The target is an HTH gntR-type domain-containing protein from the Terrabacteria group.

Target sequence: MSGTVHPDNKPLFIQIKEKIEDQIVNDLLLEGEQVPSTTQLSQFYKINHITVLKGINLLVDAGLIYKKRGVGMFVAEGAKEMLLRTRKSAFAEHYVVPMVQEADKLGLSTDELFQIITQLKGSDPHES

Starting nanobody, numbered sequentially rather than by an antibody scheme: QVKLEESGGGLVQAGGSLRLSCAASGSTSSLLSMGWFRQAPGKEREFVADINSKFGITYYADSVKGRFTIYRDNYKNTVYLQMNSLKPEDTAVYYCNATLRIYYTPYWGQGTQVTVSS

In silico complex, binder last:
Amino acid sequence: MSGTVHPDNKPLFIQIKEKIEDQIVNDLLLEGEQVPSTTQLSQFYKINHITVLKGINLLVDAGLIYKKRGVGMFVAEGAKEMLLRTRKSAFAEHYVVPMVQEADKLGLSTDELFQIITQLKGSDPHES
Amino acid sequence: QVKLEESGGGLVQAGGSLRLSCAASGSTSSLLSMGWFRQAPGKEREFVADINSKFGITYYADSVKGRFTIYRDNYKNTVYLQMNSLKPEDTAVYYCNATLRIYYTPYWGQGTQVTVSS
């Protein structure tokens, strides 16, 4: 993952939250592993402690990480599954709904659309 | 904030049915999804079923497909889990879950016990 964050359309504390989530989803932070401390994250991303803590608290409130008093923060059991389930639901809204709406505009039937999807998921982009 | 109120748990014989309910209140216009997880004693919490709040698209764990049905009443911001053909291995605390569209913030109910006797 990138070692810097940049000002963009998202608040910095959301960017911190998402970077940790991506590490969990991509198996760079495994369930039960220790999450970098607020100080380490602040130094690494060059963001003040209060902003990092705000992002961390979102992860704690979501049950994706937990704190052990006097030890540190750790990835919760089931965190990856929870994140993937959420991403599947968002996938439908962000990608499938627009696809279906465009298909309706083009007069593609459900059967025609299903045939396209089946061919694509059956394809191996590494075959030549 | 979202508040979740669960009901419908209880004791049932194997082969029987139960319906769980979860009513969401508060800032519900931004919900992405609502659904159910369960946790049996000594086991990890596991996904059961989920329904997309806007489009009603459903997802099920393989262990419950064909036996459980999730559905919603969008007017009341309530989701239901119809559990049929119950087995002793369905015994668990069932937790309602709601996820906001923005930042995917989850909310959890307090859980309701389902016990399936042989």

Every structure and binding effect described here is a computed prediction, not a measurement.

The first step is Leu32→Tyr in the nanobody's CDR1, where leucine rests against the target's Ser89 and Ala90. The variant underperforms the starting design in silico and yields no reliable pose. An aromatic ring may be too bulky for this spot.

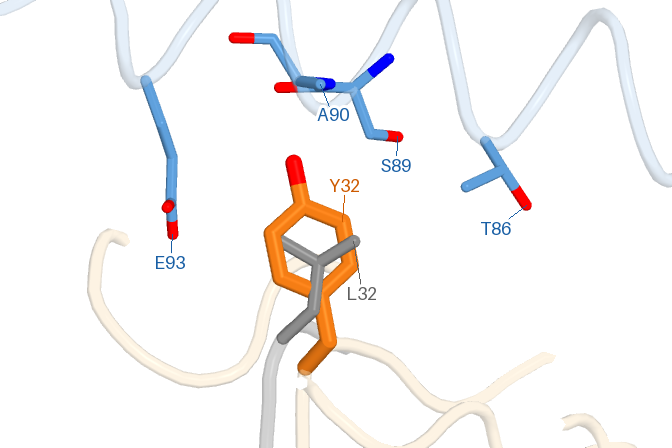
Leu32→Tyr, with the old side chain in gray, the new one in orange and the target's Thr86, Ser89, Ala90 and Glu93 in blue. In every panel, a dashed line is a polar contact in that particular model; the text goes by what most predictions agree on, which may be fewer bonds.

Next comes Ser33→Ala + Tyr104→Lys. Ser33 in CDR1 grazes the target's Arg85 and Ser89, while Tyr104 in CDR3 lies on its Thr86 and Ala90. Predicted affinity decreases. The complex cannot be modelled with confidence, and either mutation could be responsible.

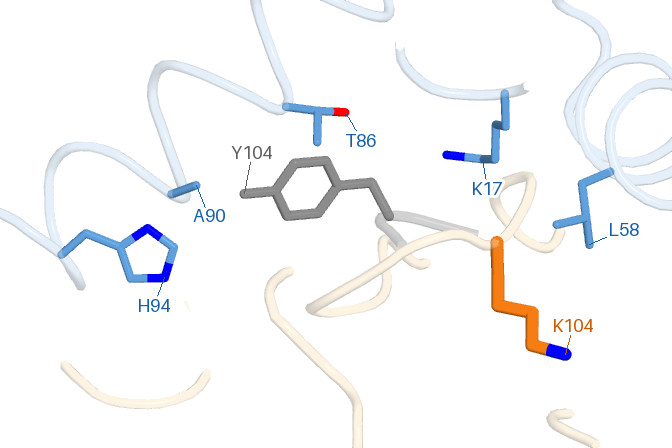
Tyr104→Lys overlaid on the starting pose, near the target's Thr86, Ala90 and His94.

Asp50→Ser + Thr99→Phe changes a CDR2 aspartate that forms a salt bridge with the target's Arg85 and a CDR3 threonine that brushes Arg85 and Thr86. The pair is predicted to be severely damaging, and no dependable pose emerges. Losing the charge partner for the arginine is a plausible cause, as is crowding by phenylalanine.

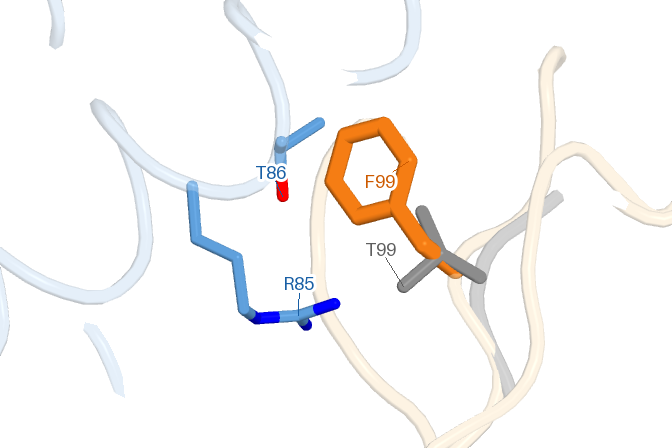
Thr99→Phe superimposed on the starting pose, beside the target's Arg85 and Thr86.

Asn52→Leu + Thr99→Val replaces that same threonine and a CDR2 asparagine in light contact with the target's Ser89 and Glu93. This variant outperforms the start in silico and becomes the current lead. Leu52 settles against Ser89, while Val99 only skims Thr86. Elsewhere, the nanobody's Leu32, Phe37 and Tyr59 gain packing on the target's Glu93, Met82 and Arg85, respectively, though Tyr59 loses its hydrogen bond to the target's Lys88 backbone. Nonpolar side chains may be easier to bury against this helix, but neither mutation can be credited separately.

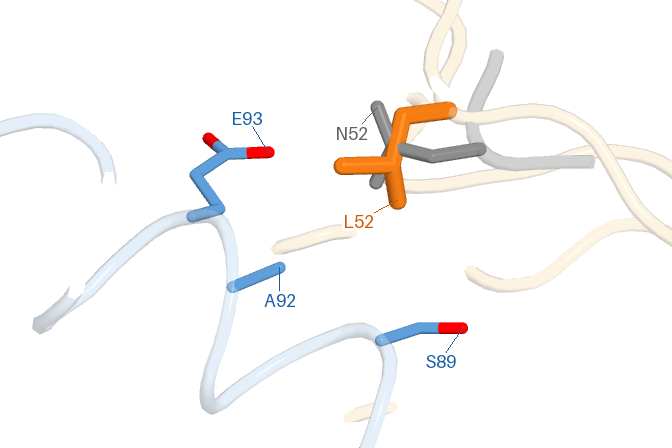
Asn52→Leu next to the target's Ser89, Ala92 and Glu93.

The following step, Leu52→Gln + Tyr104→Ile, alters the new leucine on the target's Ser89 and a tyrosine that now covers its Thr86, Ala90 and His94, hydrogen-bonding to the histidine. It is computed to be unfavorable. Gln52 makes only glancing contact with Ser89 and Glu93, and Ile104 keeps Thr86 and His94 but loses Ala90 and the hydrogen bond. Those losses apparently outweigh closer packing of the nanobody's Val99 on Thr86.

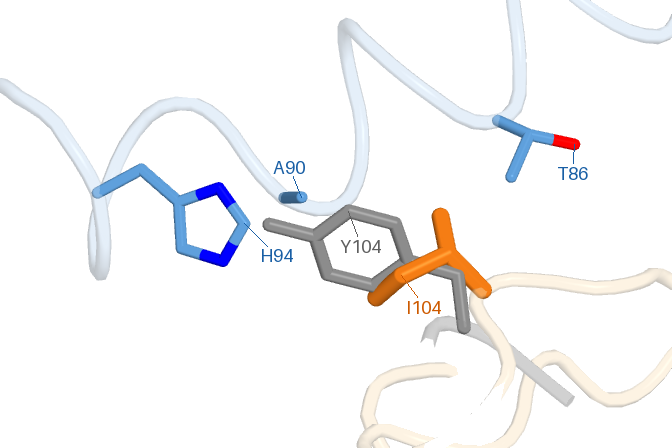
Tyr104→Ile with the target's Thr86, Ala90 and His94.

In Tyr59→Gly + Tyr103→Arg, the CDR2 tyrosine leans on the target's Arg85. The CDR3 tyrosine sits against the target's Lys10, Pro11 and Ile14, and its backbone hydrogen-bonds to Lys17. Predicted affinity decreases sharply, with no credible pose to inspect. Removing both rings probably costs packing, and arginine would bring positive charge near the target's lysines.

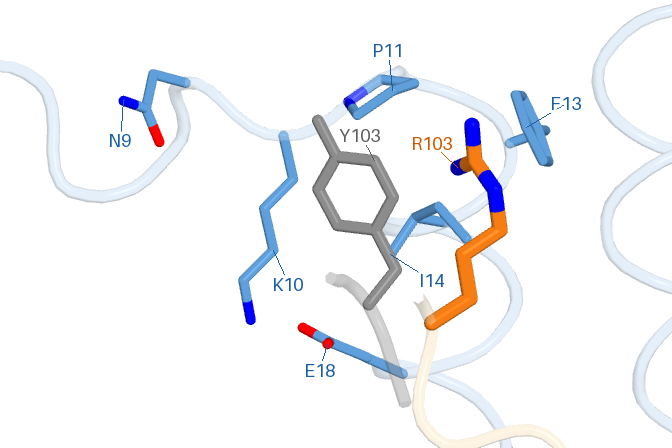
Tyr103→Arg near the target's Lys10, Pro11, Ile14 and Glu18.

Leu32→Asn returns to the CDR1 leucine, which in the current lead contacts the target's Ser89, Ala90 and Glu93. It is predicted to destabilize the complex greatly, and the pose becomes uncertain. Asparagine is close to leucine in size but polar, so together with the tyrosine result this suggests that both hydrophobicity and shape matter here.

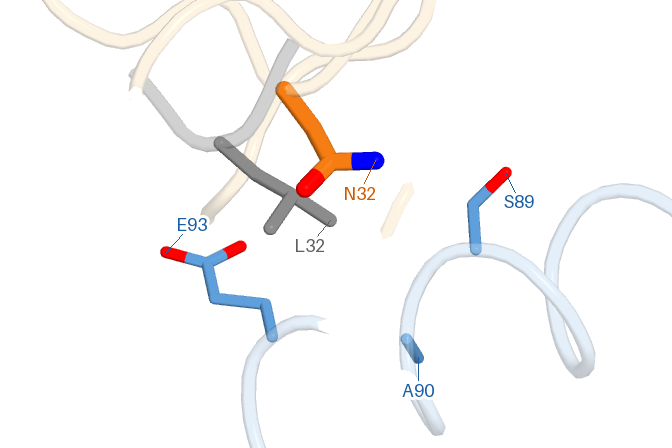
Leu32→Asn facing the target's Ser89, Ala90 and Glu93.

Thr105→Ile concerns a CDR3 residue with no persistent target contact. The mutation is predicted to be advantageous and joins the current lead. Isoleucine just reaches the target's Ile14 and Lys17. It may add a little hydrophobic cover, but such light contact does not fully explain the gain.

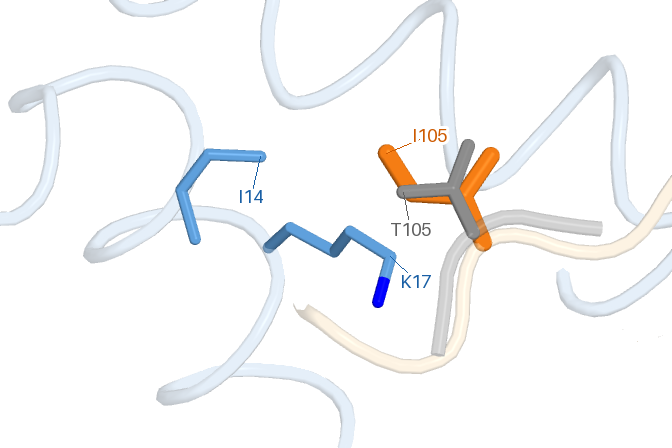
Thr105→Ile alongside the target's Ile14 and Lys17.

Tyr59→Trp + Arg101→His involves the tyrosine on the target's Arg85 and a CDR3 arginine salt-bridged to its Glu93. The pair is predicted to be tolerated, with essentially no change, and is not carried forward. Trp59 spreads across Arg85, Ser89 and Ala92, while His101 packs against Glu93 and hydrogen-bonds to it. Broader packing might offset the lost salt bridge, or both mutations might be neutral.

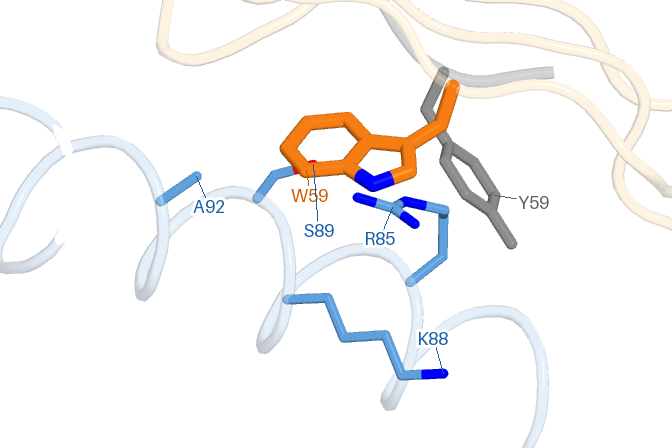
Tyr59→Trp with the target's Arg85, Lys88, Ser89 and Ala92.

Ile57→Phe + Arg101→Lys pairs a change to that same arginine with one to a CDR2 isoleucine that grazes the target's Val97. The variant heavily underperforms the current lead in silico and cannot be placed reliably. Lysine keeps the charge but may meet the target's Glu93 less well than arginine or histidine. Alternatively, the phenylalanine may not fit.

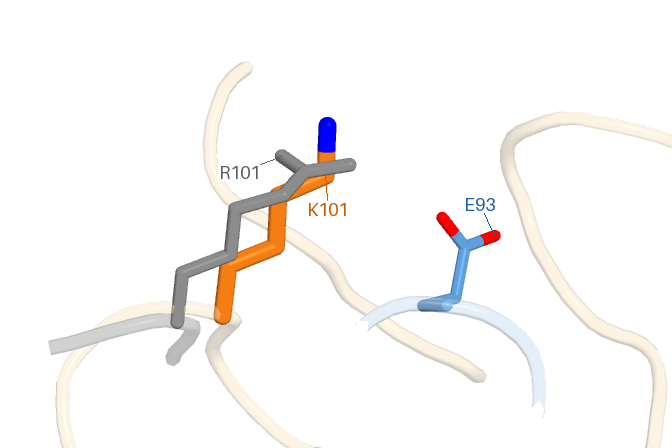
Arg101→Lys opposite the target's Glu93.

Tyr103→Met changes only the ring lying on the target's Lys10, Pro11 and Ile14. It is computed to be strongly unfavorable and gives no trustworthy pose. Methionine is hydrophobic, but its flexible chain is probably a poor substitute for a flat aromatic face against proline and isoleucine.

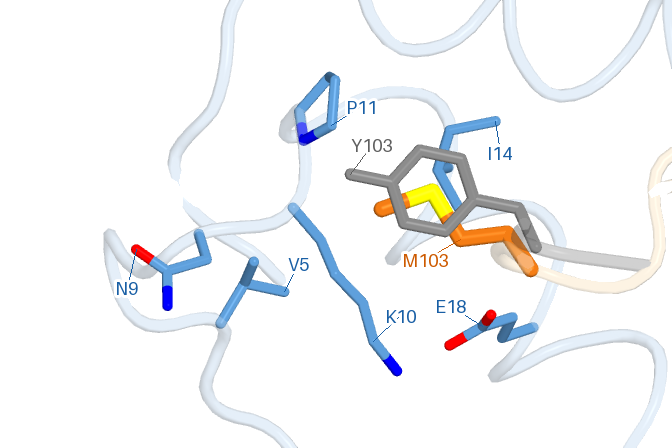
Tyr103→Met among the target's Lys10, Pro11, Ile14 and Glu18.

Tyr103→Ala trims the same side chain to a methyl group. Again, predicted affinity decreases steeply. The backbone hydrogen bond to the target's Lys17 survives, but the packing on Lys10, Pro11 and Ile14 disappears, as does a hydrogen bond from the nanobody's Trp108 to the target's Ala62 backbone. The tyrosine side chain thus appears to be an anchor that may also steady other contacts.

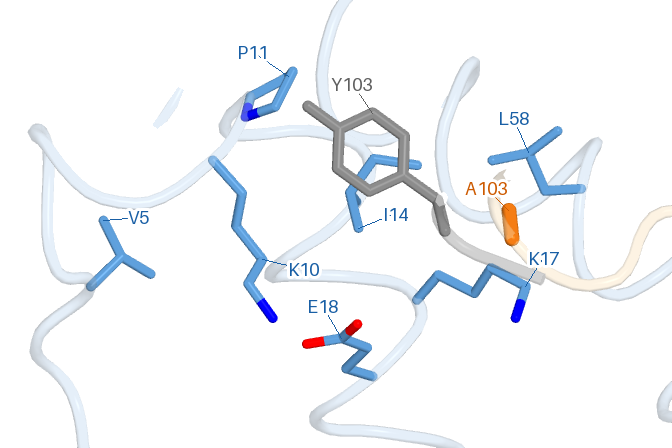
Tyr103→Ala with the target's Lys10, Pro11, Ile14 and Lys17.

With Tyr104→Arg, the residue replaced is the neighboring tyrosine, which covers the target's Thr86, Ala90 and His94. The mutation is predicted to be damaging. Arginine retains Thr86 and Ala90, loses His94 and comes close to the target's Arg87. Charge repulsion is a likely reason, consistent with the earlier variant carrying lysine here.

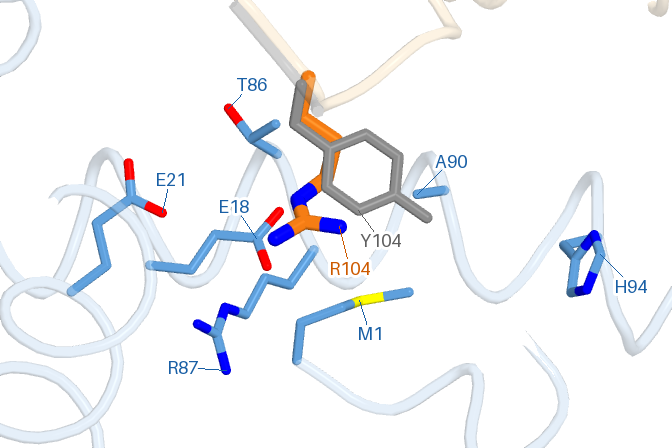
Tyr104→Arg near the target's Thr86, Arg87, Ala90 and His94.

Leu32→Val + Leu52→Phe shortens the leucine on the target's Ser89, Ala90 and Glu93 and enlarges the one on Ser89. The combination is predicted to destabilize the complex severely, leaving no well-defined pose. Valine may fall short of the helix, phenylalanine may crowd it, or both.

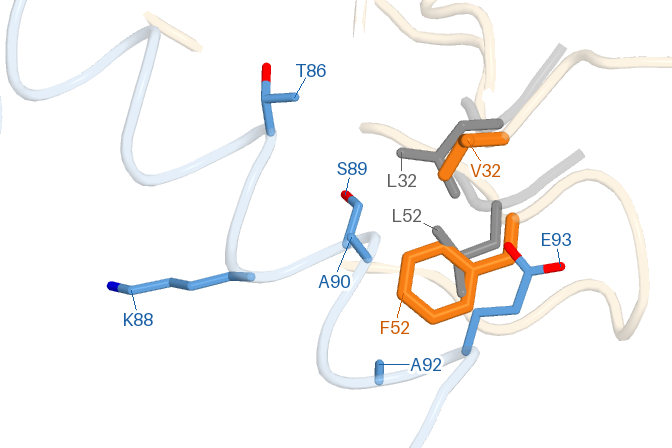
Leu32→Val + Leu52→Phe around the target's Ser89, Ala90, Ala92 and Glu93.

Tyr104→His + Pro106→Ala changes the tyrosine on the target's Thr86, Ala90 and His94 and a CDR3 proline resting on its Ala62. Predicted affinity increases, making this the current lead. His104 packs only on Thr86 and Ala106 stays on Ala62, so the contacts do not account for the improvement. A smaller ring or a less constrained backbone may help CDR3 settle, but the two effects cannot be separated.

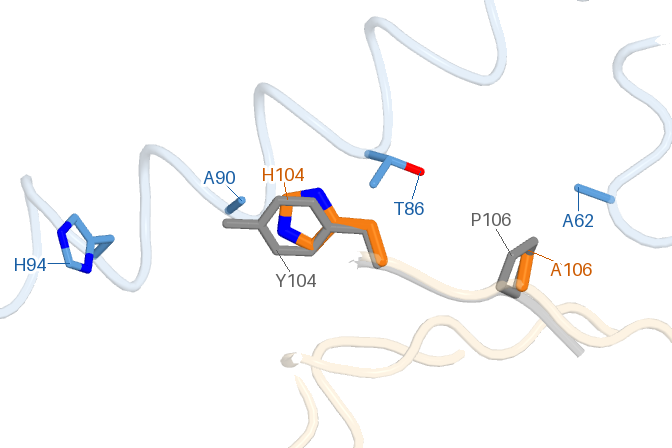
Tyr104→His + Pro106→Ala with the target's Ala62, Thr86, Ala90 and His94.

The best design overall carries Asn52→Leu + Thr99→Val + Tyr104→His + Thr105→Ile + Pro106→Ala. It outperforms the starting nanobody in silico by a wide margin, although confidence in its modelled interface is only moderate.

Final sequence: QVKLEESGGGLVQAGGSLRLSCAASGSTSSLLSMGWFRQAPGKEREFVADILSKFGITYYADSVKGRFTIYRDNYKNTVYLQMNSLKPEDTAVYYCNAVLRIYHIAYWGQGTQVTVSS

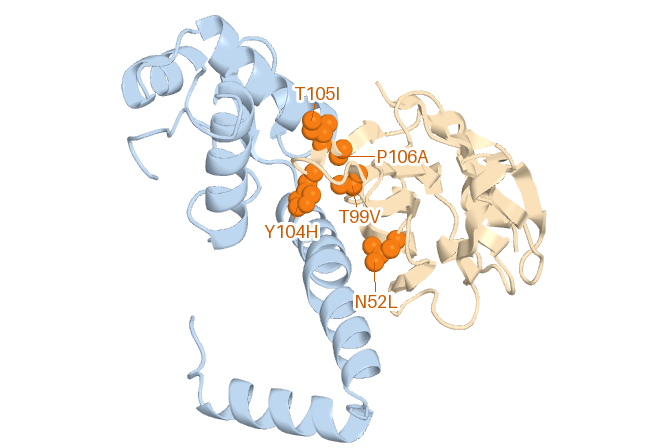
The whole final complex, with the target in pale blue, the nanobody in pale orange and the side chains that differ from the start as orange spheres.

Against this target, the predictions favor a binder that covers the helix running from Met82 to Val97 and also holds the patch at Lys10, Pro11 and Ile14. The clearest preferences are the nanobody's Tyr103 on that patch and its Leu32 on the target's Ser89, Ala90 and Glu93, since every variant replacing either fares worse. Isoleucine is favored over threonine at nanobody position 105.

Evidence from paired mutations is less certain, but supports nonpolar Leu52 and Val99, an aromatic residue at 59, and His104 together with Ala106. It also supports keeping Asp50 opposite the target's Arg85, and giving the target's Glu93 a partner at 101, either arginine or histidine alongside Trp59. The nanobody's Phe37, Arg45, Phe47, Phe55 and Trp108 also pack against the target but remain untested.

The predictions argue against losing the ring at nanobody position 103, putting a polar or aromatic residue at 32, or placing a positive charge at 104 near the target's Arg87. More tentatively, they discourage phenylalanine at 52, 57 or 99.